# Designing a minibinder against a putative quinol monooxygenase from Pseudomonas

The target is a putative quinol monooxygenase from Pseudomonas, and the site considered here poses a mixed chemical problem. Leucine, phenylalanine and alanine side chains form a non-polar surface that a binder can cover with non-polar groups of its own. Around that surface lie lysines and glutamates, so charges of both signs sit close together, and a side chain that suits one may repel its neighbour. A binder must therefore fill the greasy part without crowding it and place its own charges with care.

Every structure and every verdict on binding in this section is the output of computation; no experiment has tested any of them.

Target sequence: MSKHVIFTLSLKVSPSNLAALLKVVQQLVADTEKEEGSLTYEYFVSDDESTIAIHERYVDSAAADLHLTHTFPPYSESFAKFTETESFFIHGDVSTELKATLKEAKVIYLKPFAGFDRY

Starting design, a minibinder of 64 residues: MKKLSEEDEERFYAIIREGVKRFKNDPDAILEKVEDFLEKVGVHSEEDKRRYKGKAAMIIFLRN

The predicted pose of the binder on its target:
Amino acid sequence: MSKHVIFTLSLKVSPSNLAALLKVVQQLVADTEKEEGSLTYEYFVSDDESTIAIHERYVDSAAADLHLTHTFPPYSESFAKFTETESFFIHGDVSTELKATLKEAKVIYLKPFAGFDRY
Amino acid sequence: MKKLSEEDEERFYAIIREGVKRFKNDPDAILEKVEDFLEKVGVHSEEDKRRYKGKAAMIIFLRN
Repeated sequence: MSKHVIFTLSLKVSPSNLAALLKVVQQLVADTEKEEGSLTYEYFVSDDESTIAIHERYVDSAAADLHLTHTFPPYSESFAKFTETESFFIHGDVSTELKATLKEAKVIYLKPFAGFDRY
Repeated sequence: MKKLSEEDEERFYAIIREGVKRFKNDPDAILEKVEDFLEKVGVHSEEDKRRYKGKAAMIIFLRN
């Protein structure tokens, strides 16, 4: 059974803020790549440069929680200033600890239903 | 990081919730209120304030 936890986020960004956001994201990606339990950490931008999609995959809830409690917070003010979150989905069997970390966030939790992955 | 009491932790979250309702496009205003609260409850070190403010900013980012 996979213990992987997947985040998918959609953010609105003003195109005038995109260059500033990219500089922050490049630093965050570099730090996140050092995390042993972070398997996917990718940012995508729409053609009109107004939407950012983020896809993240962690080996388990503890790895996701480490990212949220240790690696991300130094960048969080920039995200709060430059973006607005449209959606935040978390896929997988999520631990009580991870849910507690995100108790004030607007998250839709989705449990495995069907399918496969080759991780 | 200096741990807040259960009562102070609840007040920390309440400040952020109220701030998001009133000032959702002004994260700096909300973070100023958070910092004022941290000083009042005895969180004085810059490292501890930075850690709590980062946590607050994450909530601001993810509640919208």

On the target, the non-polar surface is built mainly from Leu68, Phe72, Phe79 and Ala80 in helices and Leu11 and Phe88 in strands. Glu77 and Lys81 lie on the helical side, while Lys103, Glu104 and Lys106 occupy a loop. The binder is modelled as three helices. Helix 3 supplies most of the contacts: Met58 and Phe61 cover the non-polar surface, Ala57 meets target Ser76 and Glu77, and Arg63 pairs with target Glu104. Helix 1 faces the charged loop through Glu10, Tyr13 and Arg17, and helix 2 reaches target Glu77, Ala80 and Lys81 through Pro27, Asp28 and Leu31.

Each trial below starts from the parent sequence, which is the best design so far. A mutation is carried forward only when the trial is predicted to improve on that parent.

## 1. Trial 1: F61M

Trial 1 replaces Phe61 of the binder with methionine, and the target is predicted to associate with the F61M variant less readily than with the parent sequence, here the starting design. The mutation is not kept. Position 61 lies in helix 3, against target Leu11, Phe72, Phe79 and Ala80. Methionine touches the same four residues, and the binder's backbone keeps its hydrogen bond to target Thr85. The contacts therefore do not explain the loss. One possible reason is that methionine gives up an aromatic ring next to two target phenylalanines.

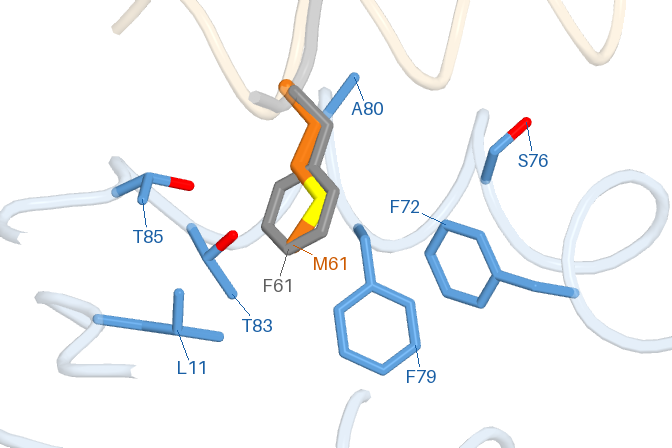
Close-up of F61M, with the old side chain in gray, the new one in orange and target residues, including Leu11, Phe72, Phe79 and Ala80, in blue. These views use one predicted model apiece and draw its polar contacts as dashes; only those that persist from model to model count as bonds in the text.

## 2. Trial 2: L31I

Trial 2 evaluates L31I in the binder for its effect on binding to the target, and the predicted call is unfavorable. The parent sequence stays as it was. Leu31, in helix 2, rests against target Glu77. Isoleucine is equally non-polar and of the same size, but it is branched differently and holds no steady contact with the target. A new contact between binder Asn64 and target Glu84 does not appear to compensate. The lost packing at Glu77 probably accounts for at least part of the result.

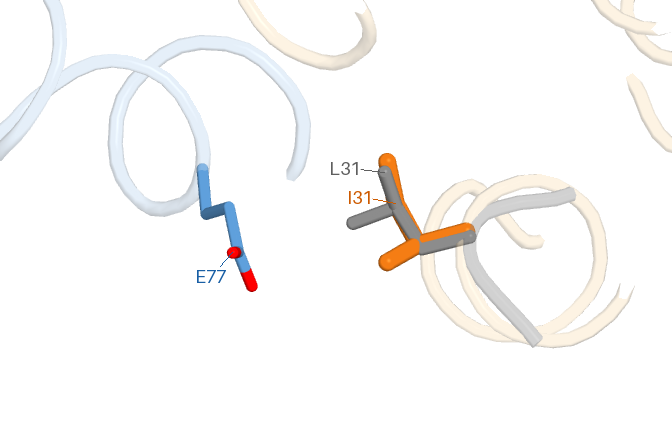
Close-up of L31I beside target Glu77.

## 3. Trial 3: E10I/R63V

Trial 3 combines E10I and R63V, and scoring the pair suggests much poorer binding to the target. Neither mutation is carried forward. In the parent sequence, Glu10 in helix 1 forms a salt bridge with target Lys103. Arg63, near the end of helix 3, forms one with target Glu104 and also hydrogen-bonds to that residue's backbone through its side chain. The double mutant gives no reliable predicted pose, so its new contacts cannot be read. Exchanging two charged side chains for non-polar ones beside a charged loop may remove too much pairing at once, but the trial cannot divide the effect between them.

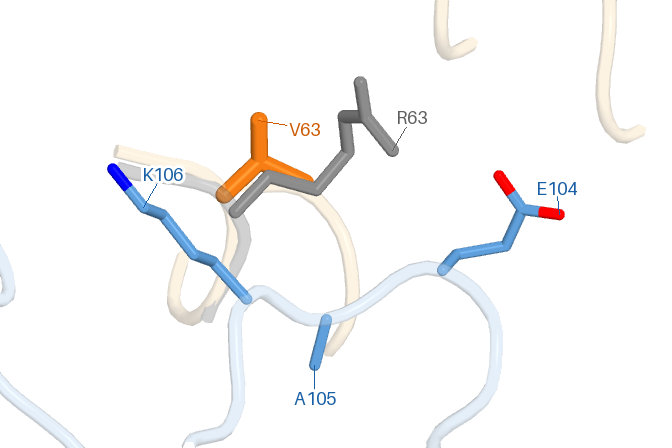
Close-up of R63V near target Glu104, Ala105 and Lys106.

## 4. Trial 4: M58W

Trial 4 introduces M58W, which is likely a severe setback for binding according to the prediction. The parent sequence is unchanged. Met58 sits in helix 3 and covers target Leu68 and Phe72, a non-polar match. Tryptophan is also largely non-polar, but it is much bulkier, and the model does not settle on a trustworthy arrangement. The added size may be more than this part of the site can take, though without a dependable pose that remains an inference.

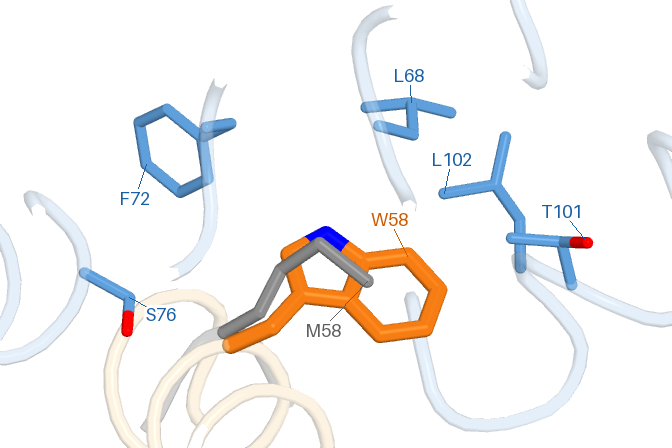
Close-up of M58W near target Leu68, Phe72 and Leu102.

## 5. Trial 5: P27V

Trial 5 makes the mutation P27V, which is predicted to improve binding. Valine is carried forward, and the starting design with P27V becomes the parent sequence. Position 27 is in helix 2, where proline lies against target Ala80 and the side chain of target Lys81. Valine, also small and non-polar, makes the same two contacts. The one recorded difference lies elsewhere: the backbone of binder Met58 now hydrogen-bonds to target Ser76. That bond may contribute, but the contacts at position 27 itself do not explain the gain.

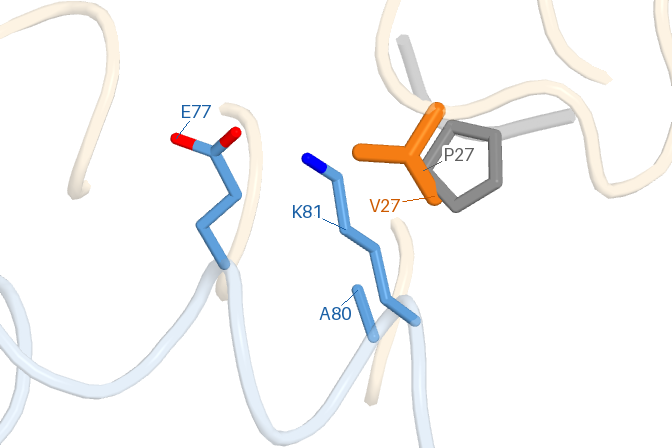
Close-up of P27V against target Glu77, Ala80 and Lys81.

## 6. Trial 6: F61M

Trial 6 makes F61M in the parent sequence that now carries Val27, and the target is predicted to associate with this variant more readily than with that parent. Methionine is carried forward alongside Val27. The side chain again meets target Leu11, Phe72, Phe79 and Ala80, and the backbone hydrogen bond to target Thr85 remains. Elsewhere, binder Ile59 loses its contact with target Glu104 and Ile60 loses its contact with target Ala80, so the contact list gives no reason for the gain. The same mutation is predicted to be harmful with Pro27 and helpful with Val27. Its value thus seems to depend on the surrounding sequence, in a way the contacts do not reveal.

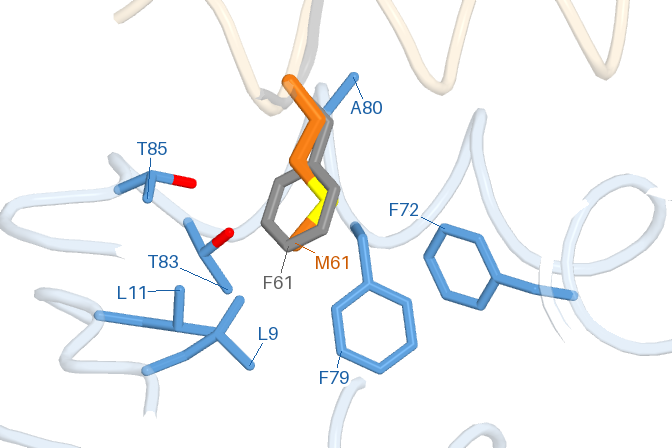
Close-up of F61M in the Val27 background, near target Leu11, Phe72, Phe79 and Ala80.

## 7. Trial 7: V27R

Trial 7 evaluates V27R for its effect on binding to the target, and the predicted call is strongly unfavorable. Valine stays at position 27. In the parent sequence, Val27 lies against target Ala80 and Lys81. Arginine keeps only a marginal contact with Ala80. Nearby, binder Asp28 loses its salt bridge with Lys81, and Leu31 no longer rests on target Glu77. New contacts from Tyr13 and Ile59 do not offset these losses. A likely reason is charge: arginine places a second positive group close to the target's lysine.

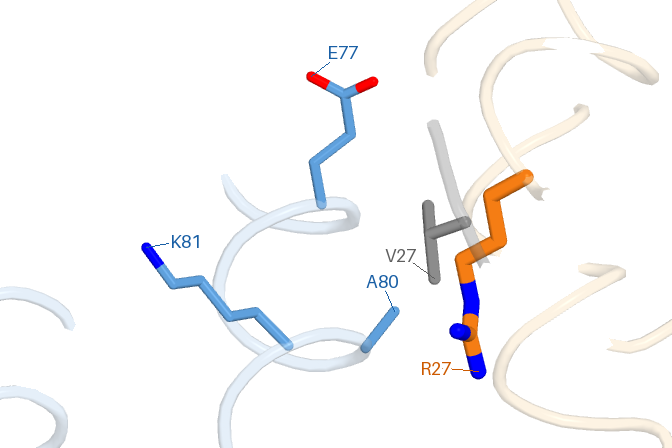
Close-up of V27R near target Glu77, Ala80 and Lys81.

## 8. Trial 8: Y13F/D28E

Trial 8 joins Y13F and D28E, and scoring the pair suggests much poorer binding to the target. Neither mutation is kept. Tyr13 in helix 1 lies over target Lys103 and Glu104, and phenylalanine does the same without the polar hydroxyl group. Asp28 in helix 2 pairs with target Lys81 despite sitting close to target Glu77, which carries the same charge. Glutamate remains close to Glu77 but loses the pairing with Lys81. That loss, which leaves the repulsion unbalanced, is a plausible cause, but the trial does not separate it from the change at position 13.

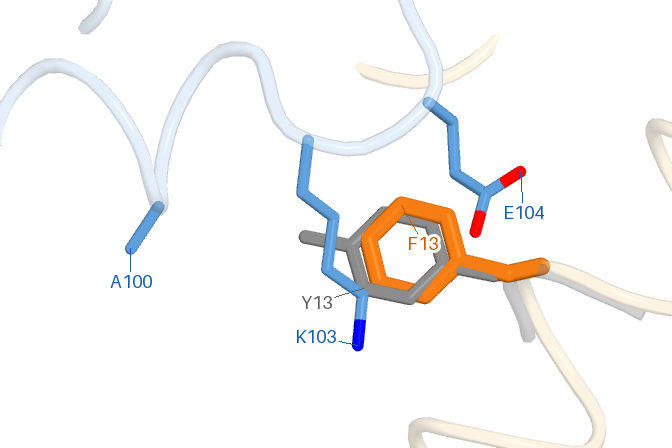
Close-up of Y13F near target Ala100, Lys103 and Glu104.

## 9. Trial 9: A57M

Trial 9 introduces A57M, which is likely a large setback in the predicted ranking. Alanine remains in the parent sequence. Ala57, in helix 3, fits against target Ser76 and Glu77. Methionine keeps both contacts and adds one with target Ala80, yet binder Val27 then loses its own contacts with Ala80 and Lys81. Helix 1 gains contacts with target Thr101 and Glu104, but the prediction still falls. The larger side chain probably crowds a place that suits a small one.

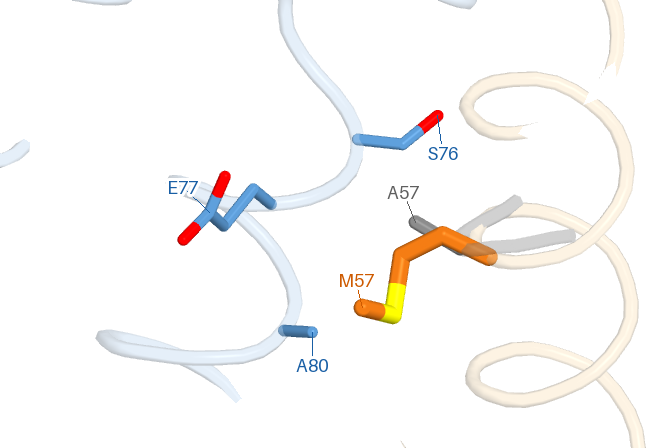
Close-up of A57M against target Ser76, Glu77 and Ala80.

## 10. Trial 10: G54K

Trial 10 makes the mutation G54K, which is predicted to weaken binding severely. Glycine is retained. Gly54 lies in helix 3 and meets the target through its backbone, which hydrogen-bonds to target Ser76. Lysine preserves that bond and lays its side chain on target Pro73. Other contacts disappear, including those of binder Tyr13 with target Lys103 and binder Met58 with target Leu68, along with the Met58 backbone hydrogen bond to Ser76. Lysine's positive charge finds no recorded partner here, which may be part of the cost.

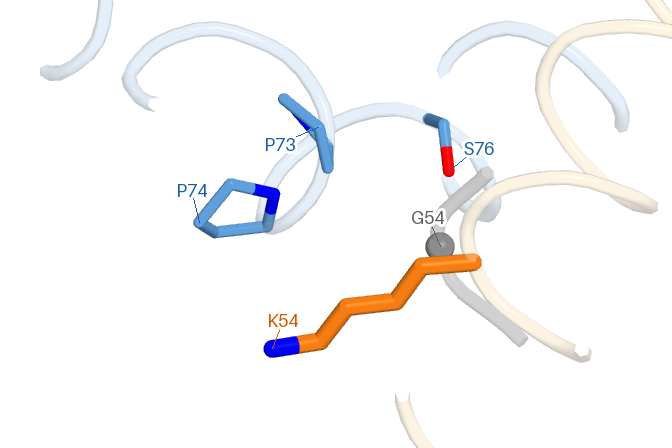
Close-up of G54K near target Pro73, Pro74 and Ser76.

## 11. Trial 11: R63S

Trial 11 tests R63S, and the target is predicted to associate with this variant about as readily as with the parent sequence. The parent keeps arginine. Arg63 forms a salt bridge with target Glu104. Serine is short and uncharged, and it makes only marginal contact with target Glu104, Ala105 and Lys106. The salt bridge therefore appears to add little to predicted binding on its own, perhaps because target lysines nearby offset the attraction.

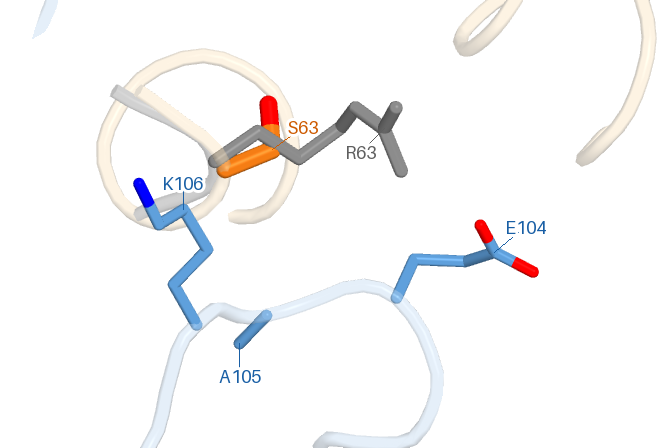
Close-up of R63S near target Glu104, Ala105 and Lys106.

## 12. Trial 12: E10D/G54K

Trial 12 evaluates E10D together with G54K, and the predicted call on their binding to the target is unfavorable. Neither mutation is carried forward. Aspartate at position 10, in helix 1, retains the negative charge and the salt bridge with target Lys103. Lysine at position 54 lies on target Pro73 and Pro74, and the backbone bond to target Ser76 persists. Since G54K alone is also predicted to be harmful, the unpaired lysine is a likely contributor. What E10D adds or subtracts remains unknown.

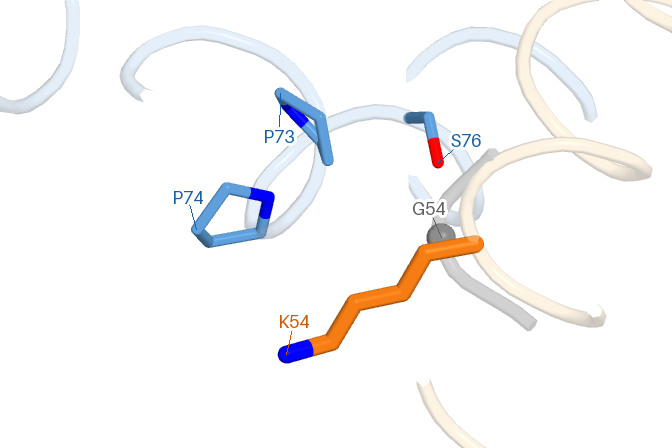
Close-up of G54K from the E10D/G54K variant, near target Pro73, Pro74 and Ser76.

## 13. Trial 13: G54A

Trial 13 makes the mutation G54A, and scoring it suggests essentially unchanged binding to the target. Glycine stays in the parent sequence. Alanine adds a small non-polar contact with target Pro73 and keeps the backbone hydrogen bond to target Ser76, while the separate bond from the backbone of binder Met58 to Ser76 is lost. The gain and the loss may roughly cancel. A small uncharged side chain, at least, seems to be tolerated here.

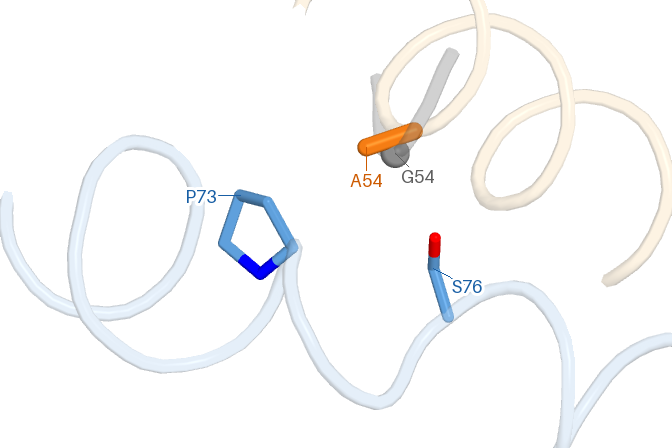
Close-up of G54A near target Pro73 and Ser76.

## 14. Trial 14: M61E

Trial 14 introduces M61E, which is likely a severe setback by prediction. Methionine remains in place. Met61 is surrounded by target Leu11, Phe72, Phe79 and Ala80, all non-polar. Glutamate brings a negative charge into these surroundings, and the model yields no dependable pose from which to read contacts. The probable reason is polarity, since a charged group gains little from non-polar neighbours and is costly to bury.

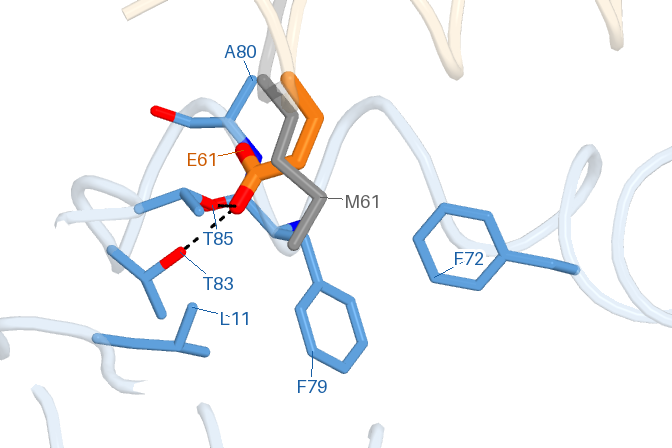
Close-up of M61E near target Leu11, Phe72, Phe79 and Ala80.

## 15. Trial 15: R17L/G54Q

Trial 15 combines R17L and G54Q, and the pair is predicted to improve binding. Both mutations are carried forward, joining Val27 and Met61. In helix 1, Arg17 had formed a salt bridge with target Glu104; leucine instead lies against that residue. In helix 3, glutamine touches target Pro73, and the backbone of position 54 still bonds to target Ser76. Binder Ile59 also gains a contact with Glu104, while Met58 loses its backbone bond to Ser76. Glutamine offers length without charge, which may suit position 54, but the gain belongs to the pair and cannot be assigned to either mutation.

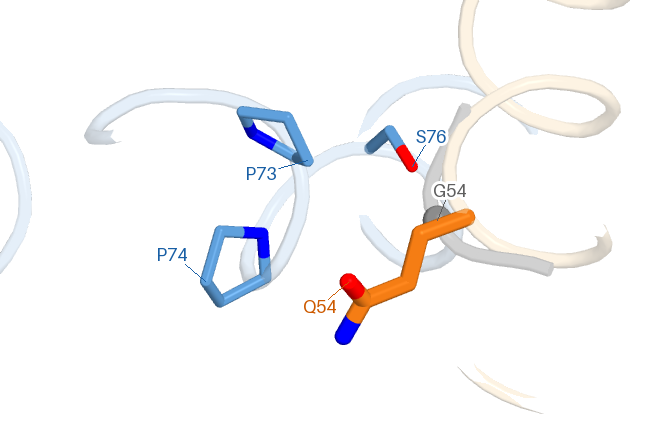
Close-up of G54Q near target Pro73, Pro74 and Ser76.

## 16. Trial 16: A57H

Trial 16 tests A57H, and the target is predicted to associate with this variant far less readily than with the parent sequence. Alanine is kept. Histidine no longer meets target Ser76 and Glu77. The whole binder shifts in the model, and the new side chain lies against target Glu104 instead. Binder Tyr13, Leu17 and Leu31 each lose a contact as well. Histidine is much larger than alanine, so excess size is again a reasonable inference.

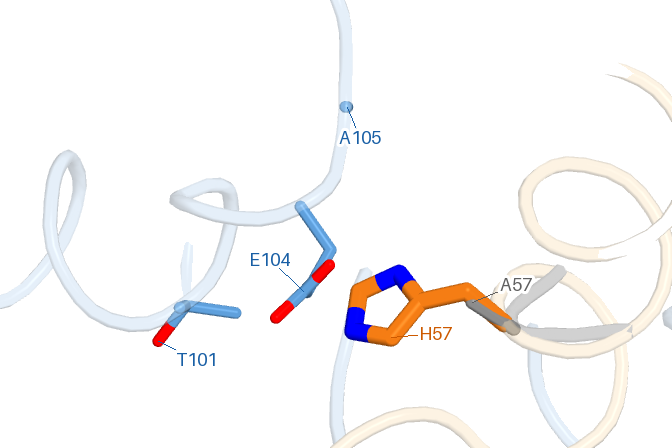
Close-up of A57H with the old binder laid onto the new pose, near target Thr101, Glu104 and Ala105.

## 17. Trial 17: N64Q

Trial 17 evaluates N64Q for its effect on binding to the target, and the predicted call is neutral. Asparagine stays. Residue 64 is the last in the binder, in a loop, and makes only marginal contact with target Thr83 and Glu84. Glutamine, slightly longer and equally uncharged, is no more engaged, with faint contacts to target Ala80, Thr83 and Thr85. A salt bridge between binder Glu10 and target Lys103 appears, without a visible benefit. A position so lightly involved probably has little influence.

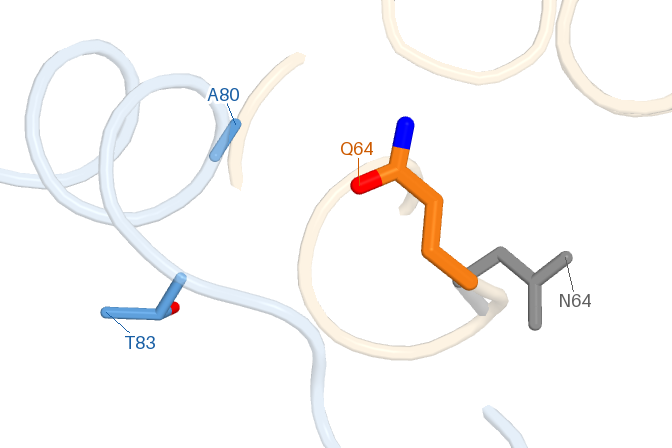
Close-up of N64Q near target Ala80 and Thr83.

## The final design

The best design overall is the parent sequence left by trial 15, which carries R17L, P27V, G54Q and F61M. It is predicted to bind far better than the starting design, with a confidently modelled interface.

Final design: MKKLSEEDEERFYAIILEGVKRFKNDVDAILEKVEDFLEKVGVHSEEDKRRYKQKAAMIIMLRN

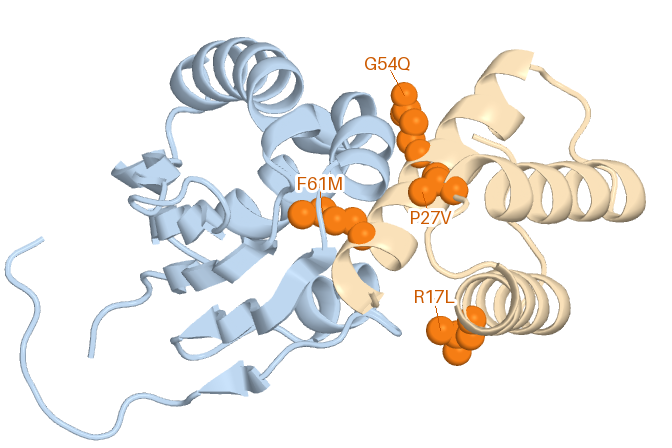
The whole final complex, with the target in pale blue, the binder in pale orange and the side chains that differ from the starting design as orange spheres.

## What this target wants from a binder

The predictions favor a binder whose third helix carries the interface. Position 61 needs an uncharged, non-polar side chain against target Leu11, Phe72, Phe79 and Ala80. Methionine is preferred to phenylalanine only once Val27 is present, and glutamate is to be avoided. Position 58 favors methionine over bulky tryptophan. Position 57 should stay small, since both methionine and histidine are predicted to be very harmful there.

Position 54 contributes a backbone hydrogen bond to target Ser76 that survives every mutation tried, so the side chain makes the difference. Alanine is tolerated and lysine is disfavored, while glutamine is supported only in company with R17L. In the same way, leucine at position 17 looks promising against target Glu104 but is untested alone.

On helix 2, position 27 favors small, non-polar valine beside target Lys81, and arginine should be avoided. Leucine is preferred to isoleucine at position 31. Keeping Asp28 and Tyr13 is prudent, although their mutations were tried only together.

Charge pairs around the target's loop deserve less certainty. Arg63 can become serine at no predicted cost, yet replacing Glu10 and Arg63 together with non-polar residues is predicted to be very damaging. Position 64 appears permissive. Overall, the predictions favor non-polar side chains of fitting size over the greasy surface, and no added positive charge beside Lys81 or the prolines.